# Side-chain replacements in a nanobody against an Oscillospiraceae phage family protein

The starting design is a nanobody (VHH) modelled against loops and strands of a phage family protein from Oscillospiraceae. All structures and binding effects here are predicted by computation, and none was measured experimentally.

Target sequence, possibly one domain of the protein: MGLERRIYRFVDSGSDPIGIFISRLEPKMQQKIRTQIKVLTAPQCSFQPPLVKAFRLDRYKGFYELRIRLRQMVRIIFYINTEGDIVLLHGFVKRHERATEQALETARARKLALASGTAGITKLDFISGGDFDAKTL

Starting nanobody: EVQLVESGGGVVQPGGSLRLSCAASGSTVIIIYFAWYRQAPGKQRELVALIRRRGDSNSADSVKGRFTISRVNAKDTVYLQMNSLRPEDTALYYCYMFGFRLGNFENYWGQGTLVTVSS

Here is the predicted structure of the unmutated complex.
Amino acid sequence: MGLERRIYRFVDSGSDPIGIFISRLEPKMQQKIRTQIKVLTAPQCSFQPPLVKAFRLDRYKGFYELRIRLRQMVRIIFYINTEGDIVLLHGFVKRHERATEQALETARARKLALASGTAGITKLDFISGGDFDAKTL
Amino acid sequence: EVQLVESGGGVVQPGGSLRLSCAASGSTVIIIYFAWYRQAPGKQRELVALIRRRGDSNSADSVKGRFTISRVNAKDTVYLQMNSLRPEDTALYYCYMFGFRLGNFENYWGQGTLVTVSS
């Protein structure tokens, strides 16, 4: 058991939508995402602006958004489980206001799939140098 | 609301021992984990040890084998047993708790208790 907060990501039928999303972004953005996810592994990390937004609307209460900005505004929707672990659900590029609501609906559906056992999670381990280790299921 | 109160700091000789304690008061909080941090003068605050609600725990490499974190579930109290103390362990020690209260995840910090290791 390490000292860092554990981070998992959603997987579905052999698909890794978070990994796929990140892999298609510019290398500079990929590096920034890795760095900011590493910040979340600190046990004392607060889930506060500007790094994280908590959603207040009842339908989306319990969801959080990691916010990464370079040329594009990248967002990663996650929730926190009862063990204090982070579960990444959906990444998207925010191009218009409706993008966030669409992303939250996807995240809700994925969380329900996890709860029903029709989808799974895989752990996001970090290796030396701050890179994350994508474990196979 | 929820308050963390540390005690047990003091002055000790090298090789000595101290036990820090931290009590959470005002509780309607679900404790996710406790941790101890320390901050020496001129240095950044560093994580020393962490214990989860189910009791699994770990310590930083710099103190492994010498410091042990433990908790008493019935009393919302966490301890740090510090053995084989060294001058470089001199620091202000902070209790930290990650909790869930009234539908929200929250961070709580104690005021700090000073540990001085000198001959």

Numbering is sequential along each chain rather than by an antibody scheme, and residues belong to the nanobody unless marked as the target's.

Tyr33, Tyr37, Leu47, Leu50, Tyr96 and Trp109 gather around the target's Pro43–Gln44 loop. CDR2 meets the target's N-terminus, while Phe98 and Phe105 of CDR3 rest against target Phe47 and Ile80, respectively. Each candidate derives from the parent sequence, the best design up to that point.

## R52L/N58S/Y96S

In CDR2, Arg52 and Asn58 hydrogen-bond to the backbone of target Glu4 and Met1, respectively; Tyr96 does likewise with target Pro43. Predicted binding is greatly reduced, and the parent sequence stays. No reliable binding orientation emerges, perhaps because three backbone anchors are disturbed together.

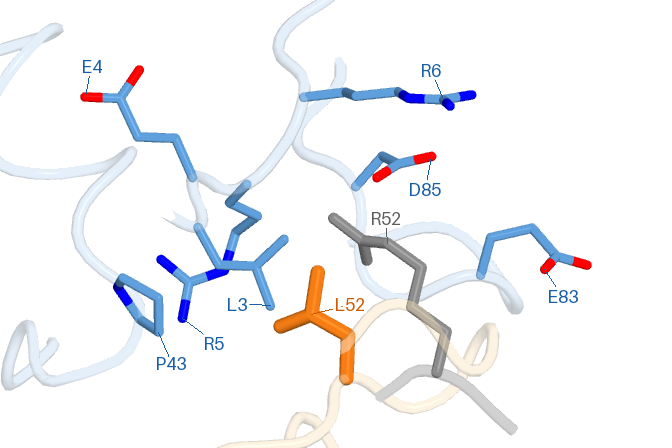
R52L near target Glu4, Arg6 and Glu83, with the old side chain gray, the new one orange and target residues blue. Only one of the repeated predictions is pictured each time, with dashes for its possible hydrogen bonds; the text goes by what most predictions agree on, which may be fewer bonds.

## R53N/R54S/N104F

Arg53 and Arg54 in CDR2 only graze target Glu83, as Asn104 in CDR3 does target Lys61. This candidate is predicted to strengthen binding and becomes the parent sequence. Phe104 lies against target Ala54, Arg56 and Lys61, and Asn107 gains a hydrogen bond to target Ser46. The ring plausibly helps by covering the hydrocarbon portions of those basic side chains, although its contribution is not isolated.

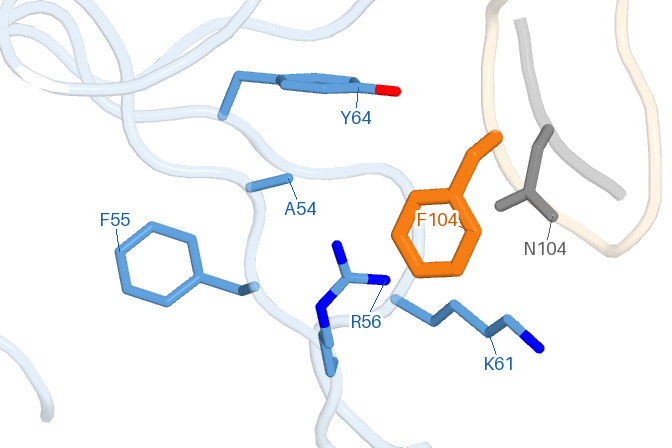
N104F beside target Ala54, Arg56 and Lys61.

## R52H/D56R/N107Q

Arg52 hydrogen-bonds to the backbone of target Glu4 and Glu83, Asp56 brushes target Arg6, and Asn107 hydrogen-bonds to target Gln44 and Ser46. Predicted binding falls sharply, so the replacements are dropped. His52 keeps the bond to target Glu83, with which Arg56 forms a salt bridge. Gln107 loses both hydrogen bonds, suggesting that the longer amide fits this loop poorly.

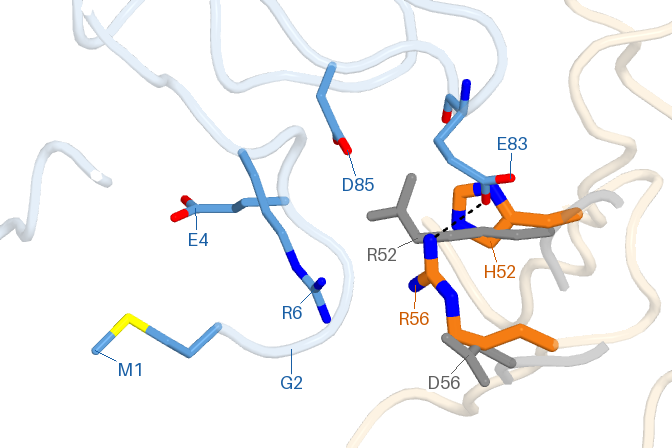
R52H/D56R with target Glu4, Arg6, Glu83 and Asp85.

## I32A/D56R/L102D/E106S

Ile32 in CDR1 leans on target Glu83. Asp56 and Leu102 skim target Arg6 and Lys61, respectively, and Glu106 has no stable partner. Predicted binding is improved, and all four replacements carry forward. Ala32 still meets target Glu83, which gains a salt bridge from Arg56 and a hydrogen bond from the Ser54 backbone. Reversing the charge at position 56 may suit this acidic patch despite nearby target Arg6.

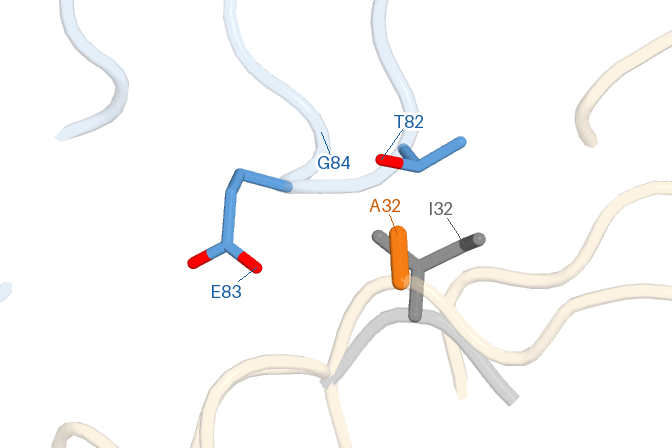
I32A next to target Thr82, Glu83 and Gly84.

## R52H/N58G/F100N

Arg52 bonds to target Glu4 and Glu83 and pairs with target Asp85. Asn58 contacts target Gly2 and Leu3, whereas Phe100 makes no lasting contact. The combination improves predicted binding and is the new parent sequence. His52 retains only the bond to the target Glu83 backbone, Gly58 and Asn100 touch little or nothing, and Arg56 now pairs with target Asp85. These contacts do not readily explain the gain.

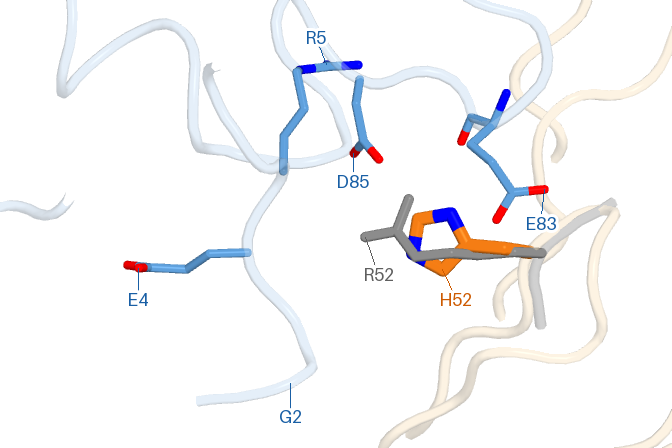
R52H among target Glu4, Glu83 and Asp85.

## S54R/R56H/F105K

Ser54 hydrogen-bonds to target Glu83, Arg56 pairs with target Asp85, and Phe105 covers target Ile80. The replacements are predicted to weaken binding severely and are discarded. The nanobody cannot be placed with confidence; losing a salt bridge and putting a charge against a nonpolar residue may both contribute.

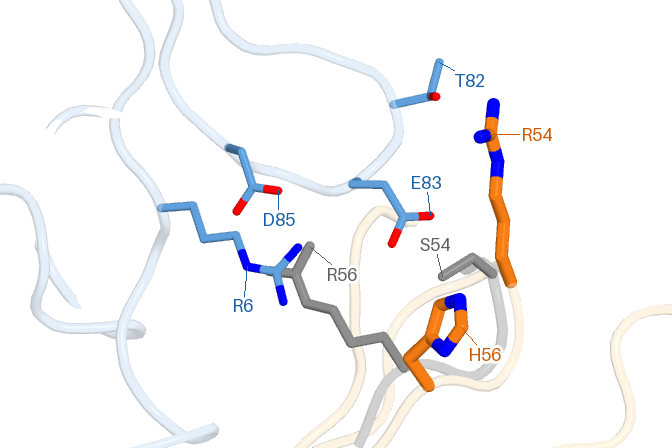
S54R/R56H laid onto the parent's pose, with target Arg6, Glu83 and Asp85.

## I31V/Y96V/G103L

Ile31 and Gly103 make glancing contacts near target Thr82 and Lys61, respectively, while Tyr96 engages target Pro43 and Gln44. A large reduction in predicted binding leaves the parent sequence in place. Leu103 reaches target Lys61, but Val96 loses contact and Phe98 shifts from target Phe47, Ile80 and Gly84 toward the vacated loop. Valine is probably too short to stand in for tyrosine.

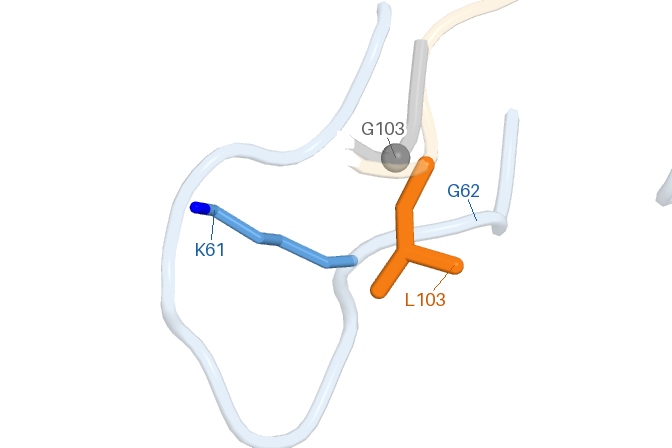
G103L beside target Lys61 and Gly62.

## H52N/R56W/F98M/D102Q

His52 and Arg56 hold target Glu83 and Asp85, Phe98 sits against target Phe47, Ile80 and Gly84, and Asp102 grazes target Lys61. Predicted binding is much weaker, and nothing is retained. The binding orientation is uncertain, possibly because a charge pair and a central aromatic ring disappear at once.

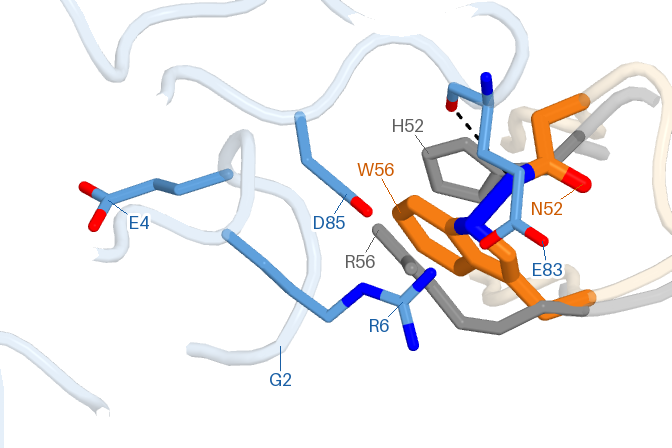
H52N/R56W near target Arg6, Glu83 and Asp85.

## N53R/F105Y/N107D

Asn53 lightly touches target Thr82 and Glu83, Phe105 lies on target Ile80, and Asn107 bonds to target Gln44 and Ser46. Predicted binding is essentially unchanged, so the parent sequence stands. Tyr105 preserves the ring contact and adds a hydrogen bond to the target Asn81 backbone, while Asp107 loses both bonds. Gain and loss may cancel.

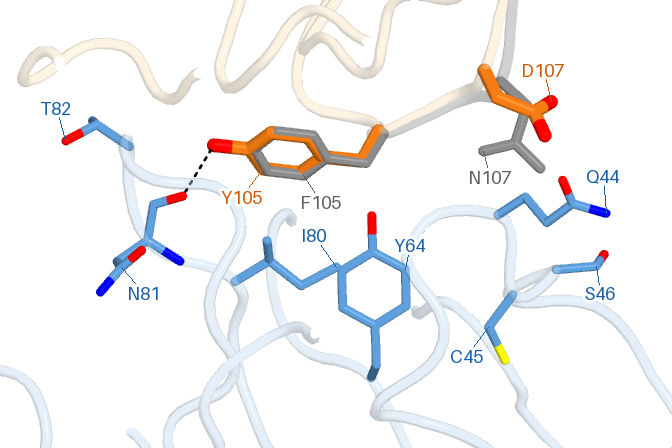
F105Y/N107D with target Gln44, Ser46, Ile80 and Asn81.

## S59N/Y96F/F98Y

Ser59 brushes target Leu3, Tyr96 bonds to the target Pro43 backbone, and Phe98 adjoins target Phe47. With predicted binding reduced, the candidate is set aside. Phe96 still covers the loop but lacks the hydrogen bond, and Tyr98 trades target Phe47 for target Arg5. A hydroxyl thus seems useful at 96, unwelcome at 98, or both.

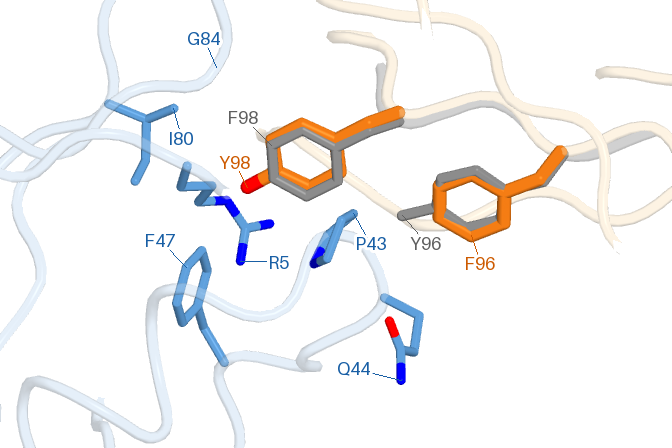
Y96F/F98Y around target Pro43, Gln44, Phe47 and Ile80.

## L50M/H52G/F98I/N107L

Leu50 and Phe98 make nonpolar contacts that include target Pro43 and Phe47, respectively. His52 bonds to target Glu83, and Asn107 to target Gln44 and Ser46. Predicted binding drops steeply, and the parent sequence is kept. No dependable complex is modelled, which may reflect the combined loss of hydrogen bonds and aromatic surface.

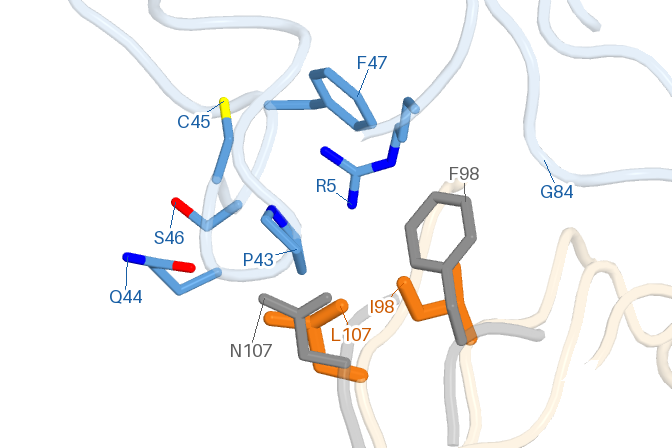
F98I/N107L near target Gln44, Ser46 and Phe47.

## F34M/S57A/G58D

Phe34 and Ser57 lack persistent target contacts, and Gly58 scarcely reaches target Leu3. Predicted binding stays about level, and the replacements are not adopted. Asp58 meets target Gly2, while Met34 and Ala57 remain unengaged, consistent with tolerant positions outside the main interface.

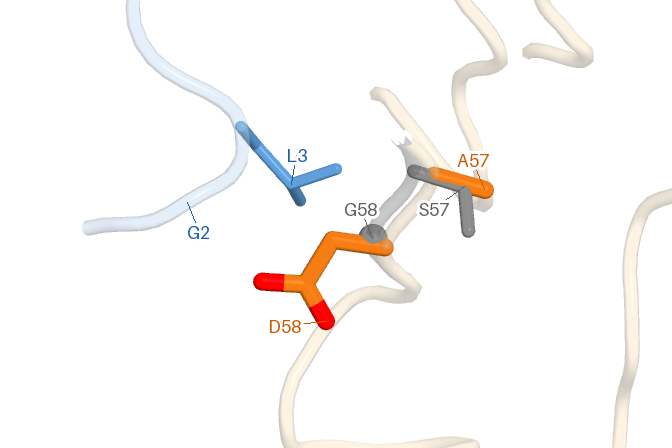
S57A/G58D beside target Gly2 and Leu3.

## Y33F/S54Y/S59G

Tyr33 in CDR1 hydrogen-bonds to target Arg5 and the target Pro43 backbone, Ser54 bonds to target Glu83, and Ser59 skims target Leu3. This set is predicted to weaken binding and is not kept. Phe33 and Tyr54 rest on target Pro43 and Glu83, respectively, without hydrogen bonds. Ring contact alone apparently cannot replace those polar links.

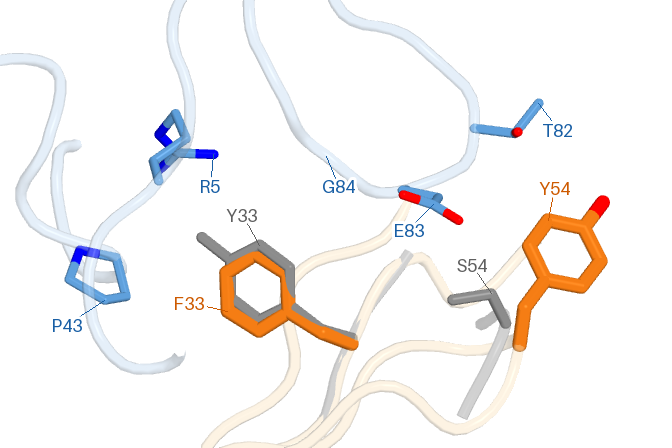
Y33F/S54Y with target Arg5, Pro43 and Glu83.

## A32T/Y33F/Y96L/D102R

Ala32 sits loosely by target Thr82–Gly84, and Asp102 by target Lys61; both tyrosines bond to the target Pro43 backbone. Predicted binding is reduced, and the parent sequence remains. Thr32 fits more closely against its loop, but Phe33 and Leu96 cannot supply the hydroxyl bonds, a loss that likely outweighs the added contact.

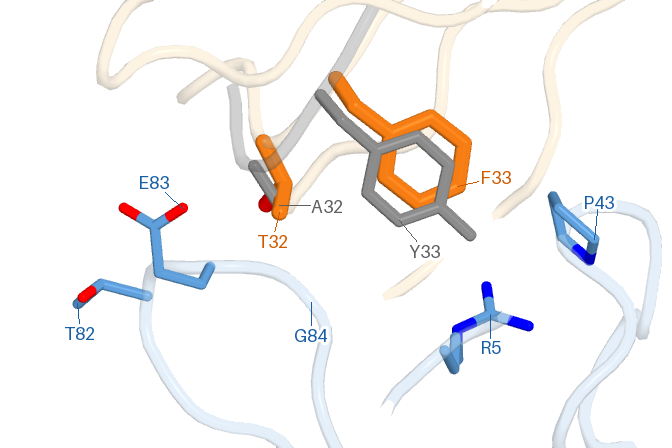
A32T/Y33F near target Arg5, Pro43 and Thr82–Gly84.

## A32S/H52R/F104L

Ala32 grazes target Thr82, His52 bonds to target Glu83, and Phe104 spans target Ala54, Arg56 and Lys61. The prediction is for weaker binding, so the candidate is dropped. Ser32 bonds to the target Thr82 backbone and Arg52 regains target Glu4 and Asp85, yet Leu104 keeps only target Lys61. The missing ring, the returning arginine, or both may be responsible.

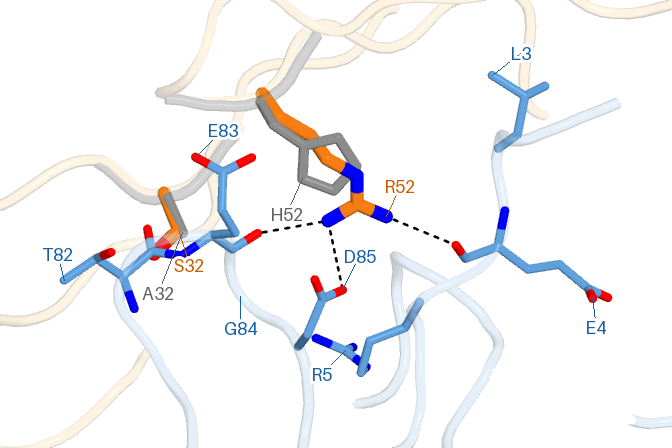
A32S/H52R among target Glu4, Thr82, Glu83 and Asp85.

## I32A/R52H/R53N/R54S/D56R/N58G/F100N/L102D/N104F/E106S

The best design overall is the candidate produced by R52H/N58G/F100N, which carries these ten accumulated replacements. Its predicted binding is greatly improved over the start, and its interface is modelled with confidence.

Final nanobody: EVQLVESGGGVVQPGGSLRLSCAASGSTVIIAYFAWYRQAPGKQRELVALIHNSGRSGSADSVKGRFTISRVNAKDTVYLQMNSLRPEDTALYYCYMFGNRDGFFSNYWGQGTLVTVSS

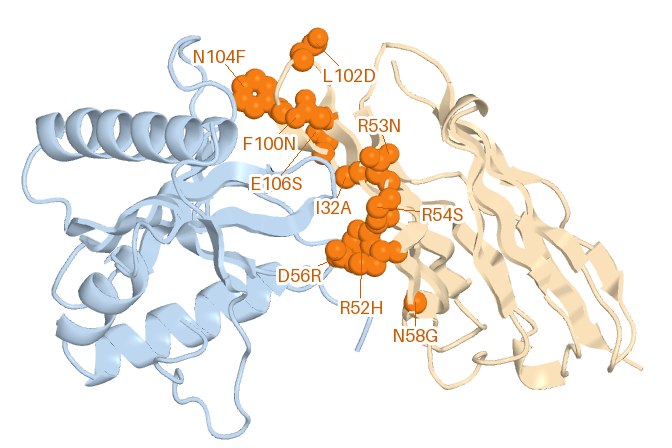
The whole final complex, with the target pale blue, the nanobody pale orange and side chains that differ from the start as orange spheres.

Because replacements always came in groups, preferences at single positions are inferences. Around the target's Pro43–Ser46 loop, the predictions favor tyrosines at 33 and 96, each offering a ring and a hydroxyl, and a short amide at 107. Tyr37 and Leu47, which were never varied, support this face along with Leu50. Aromatic rings are favored in CDR3: phenylalanine at 98 and 104, and phenylalanine or perhaps tyrosine at 105. Facing the target's acidic Glu83 and Asp85, the favored set is hydrogen-bonding His52 and Ser54 with positively charged Arg56.

Positions 34, 53, 57 and 58 appear more permissive. The predictions disfavor removing the hydroxyls at 33 and 96, exchanging the contacting CDR3 rings for aliphatic or charged side chains, and placing bulky residues at 54, even when new contacts form elsewhere.